# Mutating a helical minibinder against a nucleoside-diphosphate sugar epimerase

The starting design was a 79-residue minibinder that laid its first and third helices against a helical surface of the target, a nucleoside-diphosphate sugar epimerase (possibly just one domain of it).

Target sequence: MSQPNVPNITLQVSINRDDVINLLLASIAMEEISLAHIINAEGEKIQYAIETMPGPEATLDQLLDVNDSVQDMLAMVIKRELLLENKLKQAIDFITGSN

Starting binder: DSLKSILRFIADLKARILRKFADVVRKASGDDDDEDIEEVVEEYVEIMRSAADDGDAEGIARAFSQGIAKLITLLLSRQ

Predicted starting complex, target first:
């Protein structure tokens, strides 16, 4: 028994201007919330490490590990800023028709 | 609080991005929008800073995304 005809998969893939803008805004929002979750998780780890350090007897390695974690988180934020600026420029170029 | 200090730094970074984007929107939409655009920037920068003081990283993210969305909406209304 043959399967039914497959519908025409050359559906009119038509993405209008509002859909592109909404997809961009959703992408920005999802990226920002994902970054916030990472910041929360790393921030909690950093805070726990600081609160459980053996006071003035914390080793140099423990202090350097905390510093590295902060630097890695800030570097990630800065890299995301650069990517976001590019997305925003593309959005403006699309909206205004400029290139 | 170490986390709150980190979040304040992040909120200030995002405030700078929001202001830079607002300048691009002003350019793209012409002179008429300066007060509306500045009002959006001031509102969402304040929300982000308040969220940072509360230790609320998701609040910073939502305010930033909403600020971007409002600026784009203003640009679209001027097309």
């Amino acid at each position: 028994m043959s399967q039914p005809n497959v519908p025409n998969i050359t559906l009119q893939v038509s993405i209008n201007r509002d859909d592109v803008i909404n997809l961009l805004l959703a992408s920005i929002a999802m990226e920002e919330i994902s970054l916030a979750h990472i910041i929360n998780a790393e921030g909690e780890k950093i805070q726990y490490a600081i609160e459980t350090m053996p006071g003035p007897e914390a080793t140099l390695d423990q202090l350097l590990d905390v510093n590295d974690s902060v630097q890695d988180m800030l570097a990630m934020v800065i890299k995301r800023e650069l990517l976001l600026e590019n997305k925003l420029k593309q959005a403006i170029d699309f909206i205004t028709g400029s290139n | 609080d170490s986390l709150k200090s980190i979040l304040r730094f992040i909120a200030d970074l995002k405030a700078r991005i929001l202001r830079k984007f607002a300048d691009v929107v002003r350019k793209a939409s012409g002179d008429d929008d300066d007060e509306d655009i500045e009002e959006v920037v001031e509102e969402y920068v304040e929300i982000m800073r308040s969220a940072a003081d509360d230790g609320d990283a998701e609040g910073i993210a939502r305010a930033f995304s909403q600020g971007i969305a409002k600026l784009i909406t203003l640009l679209l209304s001027r097309q």

The binder's first helix met hydrophobic target residues from Val70 to Ile92, as well as Ile39, and formed salt bridges to the target's Glu32 and Glu85. Its third helix followed the target from Ile21 to His37 and also reached Leu84, Leu88 and Ile95.

Each trial made one mutation in the template, meaning the best binder so far. All structures and binding effects here are computed estimates that would need testing in the lab.

## Lys20 to Leu

Lys20, in the first helix, formed a salt bridge with the target's Glu85. With leucine there, predicted binding got worse. The model could no longer place the binder reliably, probably because leucine left the glutamate without its charged partner.

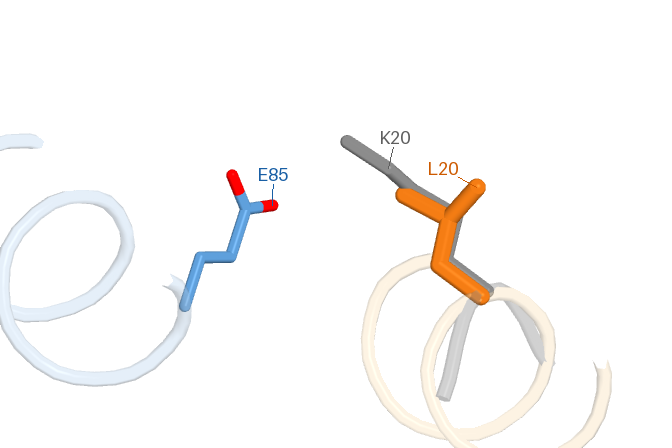
Lys20 to Leu overlaid on the template's pose near Glu85, with the old side chain gray, the new one orange and target residues blue. In every panel, a dashed line is a polar contact in that particular model; the text follows the consensus of the predictions, so the two can differ.

## Ala61 to Glu

Ala61, in the third helix, sat against the target's Glu32 and Ile33. The change to glutamate seemed to hurt predicted binding, and the pose became uncertain. A longer side chain may not fit here, and its charge could repel Glu32.

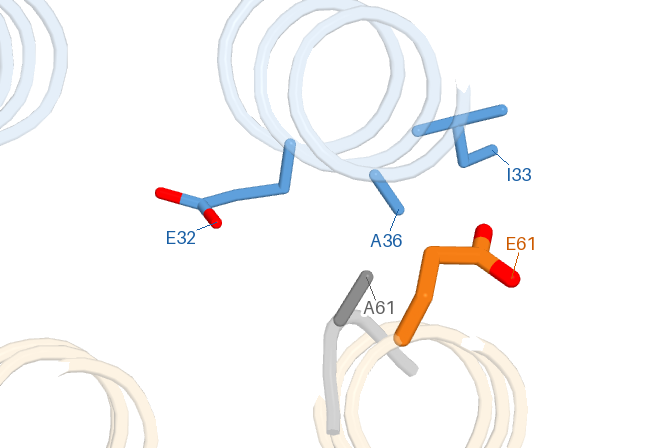
Ala61 to Glu, with target Glu32, Ile33 and Ala36.

## Ala57 to Val

A turn earlier, Ala57 touched the target's Ala36. The model suggested that valine hindered recognition of the target. No dependable pose emerged, perhaps because two facing alanines let the helices approach more closely than a branched side chain allows.

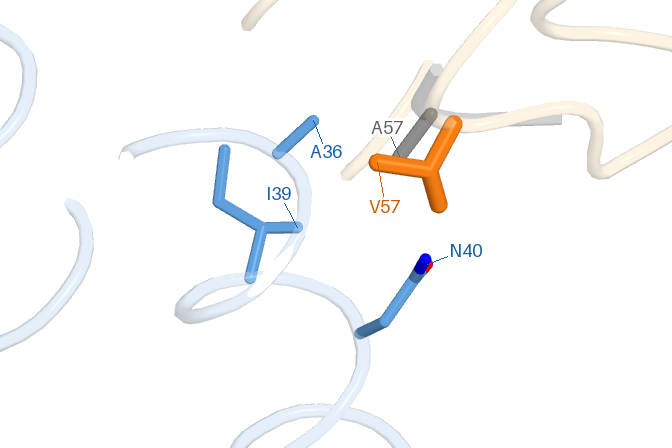
Ala57 to Val overlaid on the template's pose, with target Ala36, Ile39 and Asn40.

## Ala69 to Ile

Ala69, also in the third helix, rested against the target's Leu25. In this model, isoleucine appeared to leave the binder worse at binding, with no clear placement. Although it suits a leucine neighbor chemically, it probably needed more room than was available.

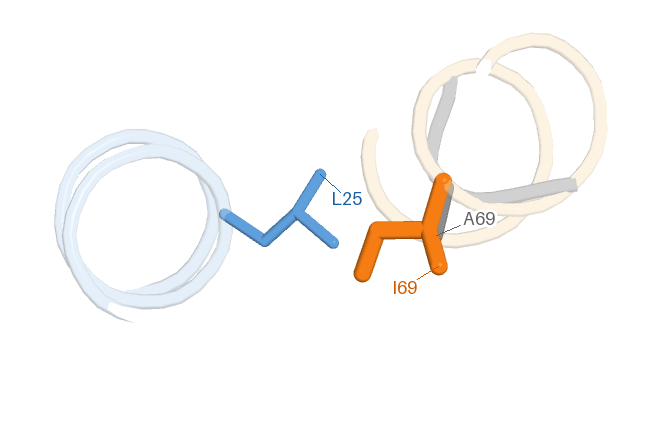
Ala69 to Ile overlaid on the template's pose, with target Leu25.

## Leu3 to Gln

Leu3, early in the first helix, only grazed the target's Gly43 and Gln47. When it became glutamine, computed binding declined and the pose was left in doubt. Such faint contacts do not explain the loss.

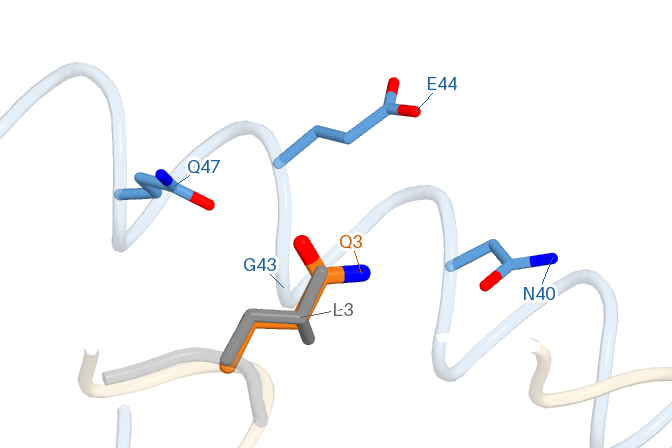
Leu3 to Gln, with target Asn40, Gly43, Glu44 and Gln47.

## Leu76 to Met

Leu76, late in the third helix, lay against the target's Ile21 and Ile95. The switch to methionine seemed to help predicted binding, and Met76 entered the template. It kept the same partners, so the contacts offer no clear explanation, though a flexible, unbranched chain may settle more comfortably against them.

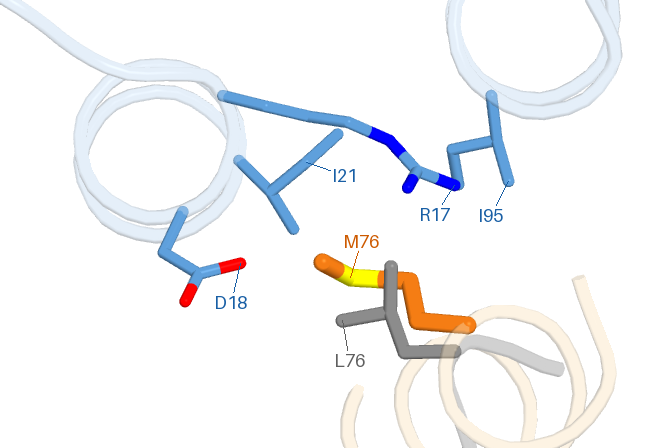
Leu76 to Met, with target Arg17, Asp18, Ile21 and Ile95.

## Phe9 to Tyr

Phe9, in the first helix, leaned on the target's Leu74. The model suggested that tyrosine made little difference to recognition, and Phe9 stayed. The ring still met Leu74, and the added hydroxyl apparently contributed little.

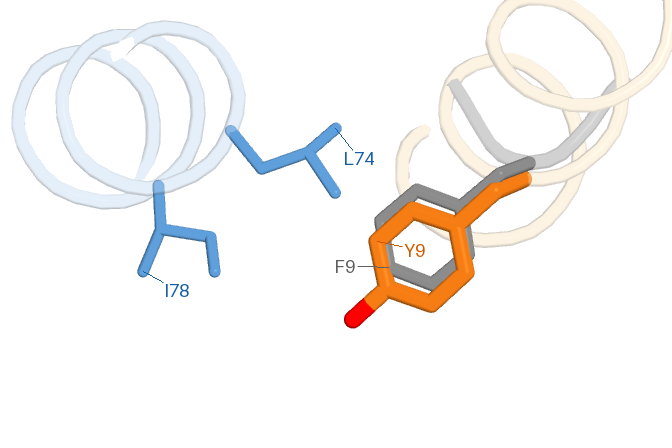
Phe9 to Tyr, with target Leu74 and Ile78.

## Ile17 to Leu

Ile17, midway along the first helix, pressed against the target's Glu81. Leucine left the modelled binding no better or worse, and was not kept. It reached the target's Leu84 and Glu85 as well as Glu81, but extra hydrocarbon contact may be worth little among acidic residues.

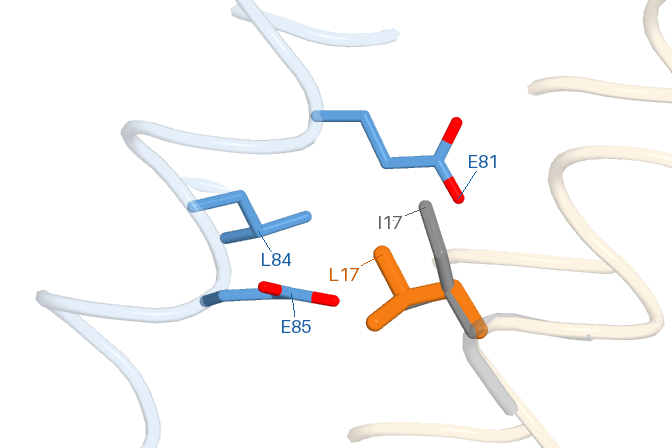
Ile17 to Leu, with target Glu81, Leu84 and Glu85.

## Phe64 to Trp

Phe64, in the third helix, nestled against the target's Glu32 and Leu84. With tryptophan, predicted binding got far worse. The model found no convincing arrangement, suggesting that the double ring was too large for this site.

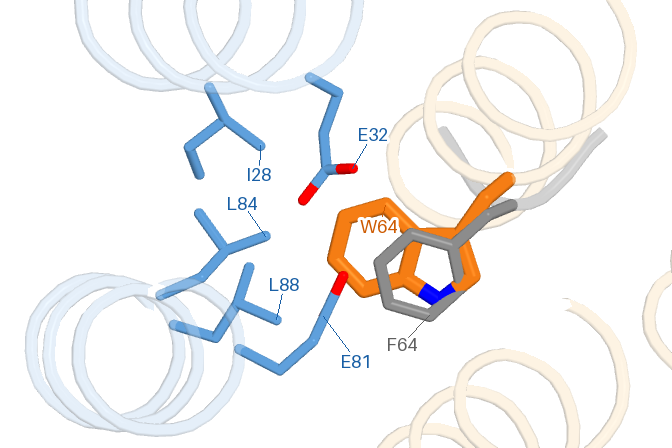
Phe64 to Trp, with target Ile28, Glu32, Glu81, Leu84 and Leu88.

## Lys14 to Val

Lys14, in the first helix, made a salt bridge with the target's Glu32. The change to valine seemed to hurt predicted binding badly, leaving no trustworthy pose. Losing the charge pair was the likely cause, and valine's weaker preference for helices may have added to it.

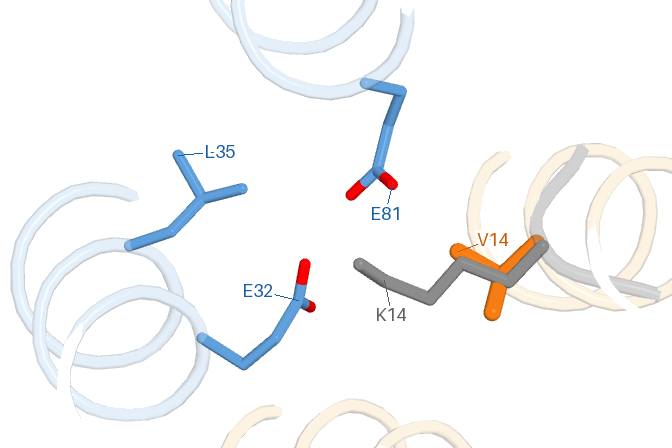
Lys14 to Val overlaid on the template's pose, with target Glu32, Leu35 and Glu81.

## Asp1 to Asn

Asp1, at the binder's tip, just brushed the target's Gln47. The model suggested that asparagine left recognition about the same, so the template stood. Asn1 had no lasting contact, while the binder's Glu58 traded its hydrogen bond and packing with the target's His37 for contact with Ile33. Neither the tip nor that bond appeared decisive.

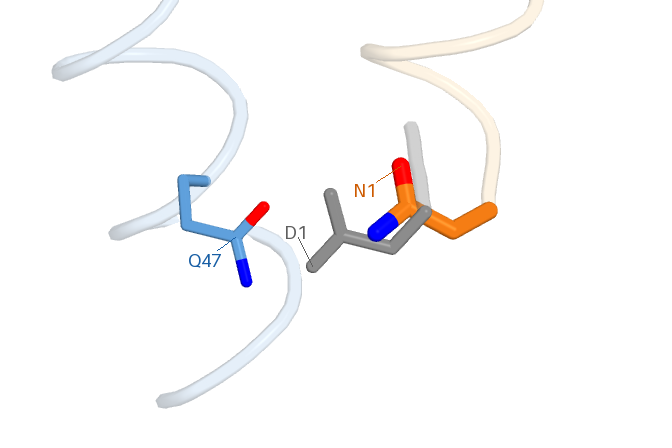
Asp1 to Asn, with target Gln47.

## Phe64 to Tyr

This trial returned to Phe64 and its contacts with the target's Glu32 and Leu84. In this model, tyrosine appeared to make a worse binder, though the drop was smaller than with tryptophan. The pose was again unresolved, so even an added hydroxyl may crowd the site.

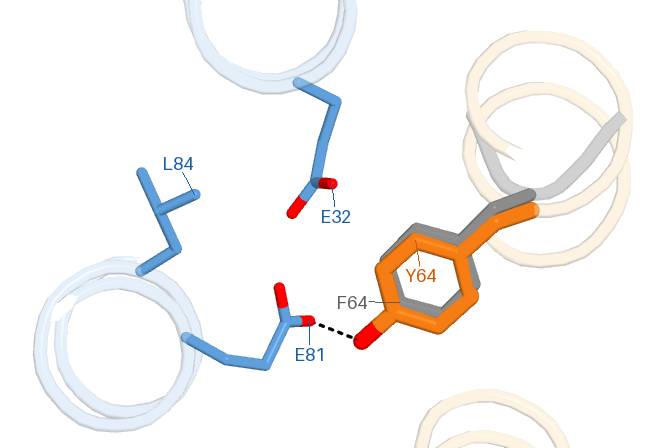
Phe64 to Tyr, with target Glu32, Glu81 and Leu84.

## Ser65 to His

Next along the third helix, Ser65 faced the target's Ala29. With histidine, computed binding fell sharply and the binder had no well-defined placement. The ring probably could not fit where the helices ran so close.

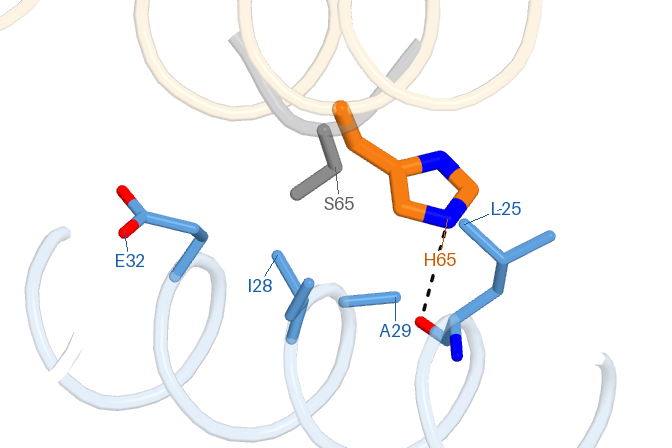
Ser65 to His, with target Leu25, Ile28, Ala29 and Glu32.

## Ile17 to Thr

Ile17 still offered only hydrocarbon to the target's Glu81. The change to threonine seemed to help predicted binding, and Thr17 joined Met76 in the template. It formed a hydrogen bond to Glu81, which neither isoleucine nor leucine can do with its side chain, a plausible reason for the gain.

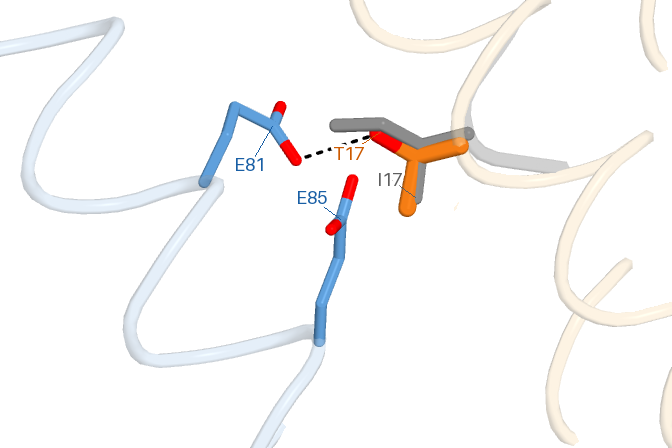
Ile17 to Thr, with target Glu81 and Glu85.

## Ala61 to Asn

Ala61, beside the target's Glu32 and Ile33, was next replaced with asparagine. The model suggested that this greatly hindered recognition, and it settled on no reliable pose. Asparagine is neutral, so charge repulsion cannot explain both losses here; added bulk or buried polarity could.

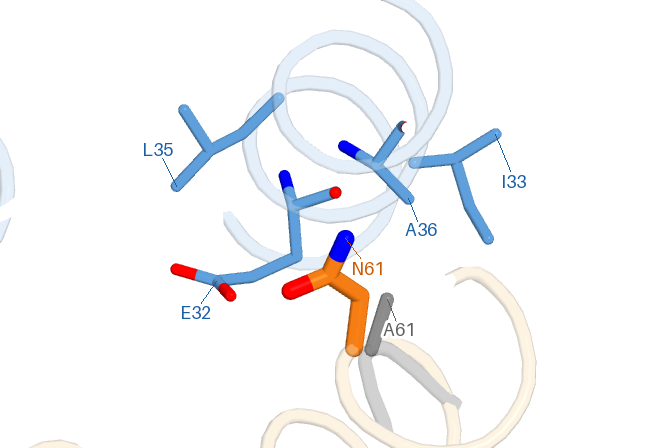
Ala61 to Asn overlaid on the template's pose, with target Glu32, Ile33, Leu35 and Ala36.

## Leu75 to Phe

Leu75, late in the third helix, touched the target's Ile95. Phenylalanine appeared to weaken the modelled binding. Yet the ring reached both Ile92 and Ile95, and the binder's Leu13 and Val24 gained contacts with the target's Val77 and Lys89, respectively. These additions do not explain the decline.

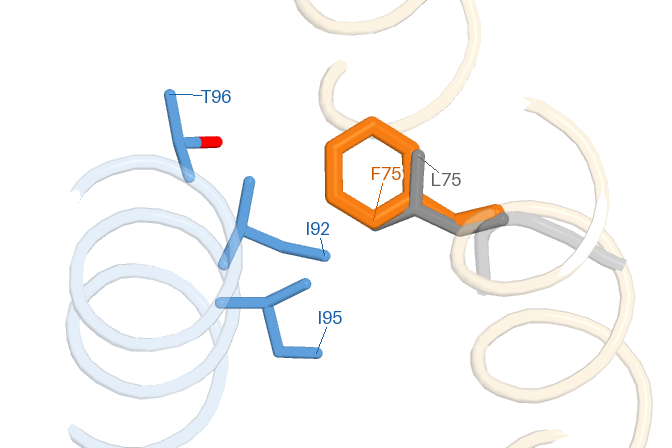
Leu75 to Phe, with target Ile92, Ile95 and Thr96.

## Phe64 to Trp, with Thr17 present

Tryptophan again replaced Phe64, neighbor of the target's Glu32 and Leu84, this time in the template carrying Thr17. Predicted binding got far worse, and the pose remained uncertain. The smaller residue at binder position 17 apparently did not relieve the suspected crowding.

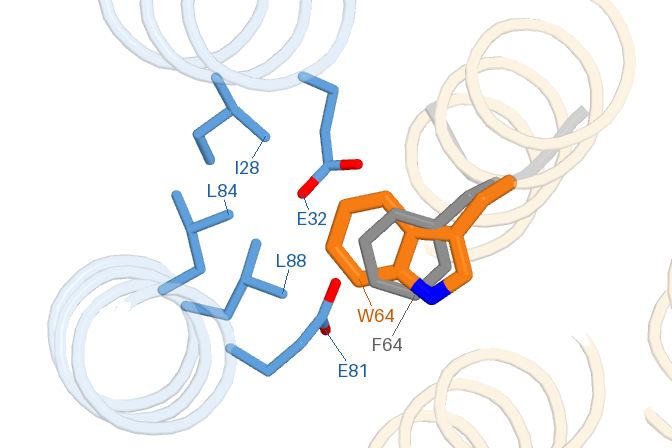
Phe64 to Trp, with target Ile28, Glu32, Glu81, Leu84 and Leu88.

## Val24 to Gln

Val24, late in the first helix, lay against the target's Ile92. The change to glutamine seemed to help predicted binding greatly, and it was kept. Gln24 still touched Ile92, while the binder's Leu75 gained contact with Ile92 and its Gln79 with the target's Thr96. Glutamine suits helices better than valine and may have let this end seat more snugly, though Phe75 had also reached Ile92 without benefit.

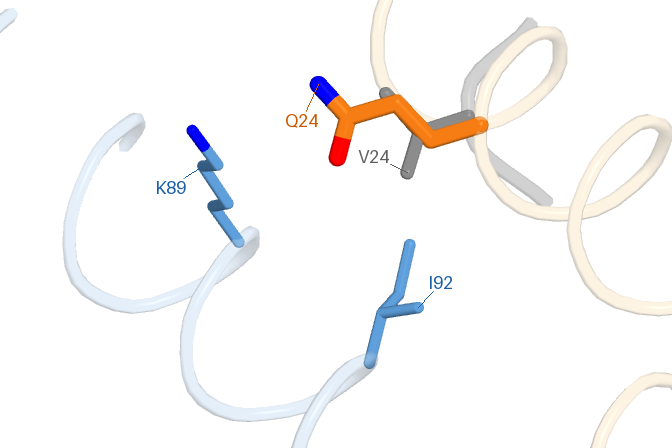
Val24 to Gln, with target Lys89 and Ile92.

## The resulting design

The best design combined Leu76 to Met, Ile17 to Thr and Val24 to Gln. It was predicted to bind far better than the start, with a confidently modelled interface.

Final binder: DSLKSILRFIADLKARTLRKFADQVRKASGDDDDEDIEEVVEEYVEIMRSAADDGDAEGIARAFSQGIAKLITLLMSRQ

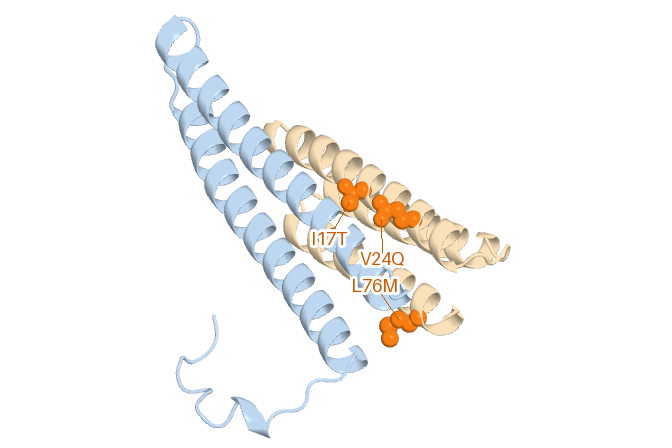
The whole final complex, with the target pale blue, the binder pale orange and the side chains that differ from the start as orange spheres.

## What this target wants from a binder

The predictions favor polar partners for the target's acidic patch. In the final model, the binder's Lys14 paired with Glu32 and Glu81, its Thr17 hydrogen-bonded to Glu81, and its Lys20 paired with Glu85. Avoid trading either lysine for a hydrophobic residue.

Along the third helix, they favor small side chains at binder positions 57, 61, 65 and 69, facing the target's Ala36, Glu32 and Ile33, Ala29, and Leu25, respectively. Every enlargement tried there lowered predicted binding. Position 64 preferred phenylalanine to either larger aromatic.

Around the target's Ile21, Ile92 and Ile95, the predictions favor glutamine at binder position 24, leucine over phenylalanine at 75, and methionine at 76. Leu3 was also worth keeping, for unclear reasons, while position 9 accepted either phenylalanine or tyrosine. The binder's Ile6, Ile10, Leu13, Phe21, Ile68 and Ile72 supplied further hydrophobic contact but were never varied. Overall, side chains matched to the local space and polarity fared better in the models than those that simply touched more of the target.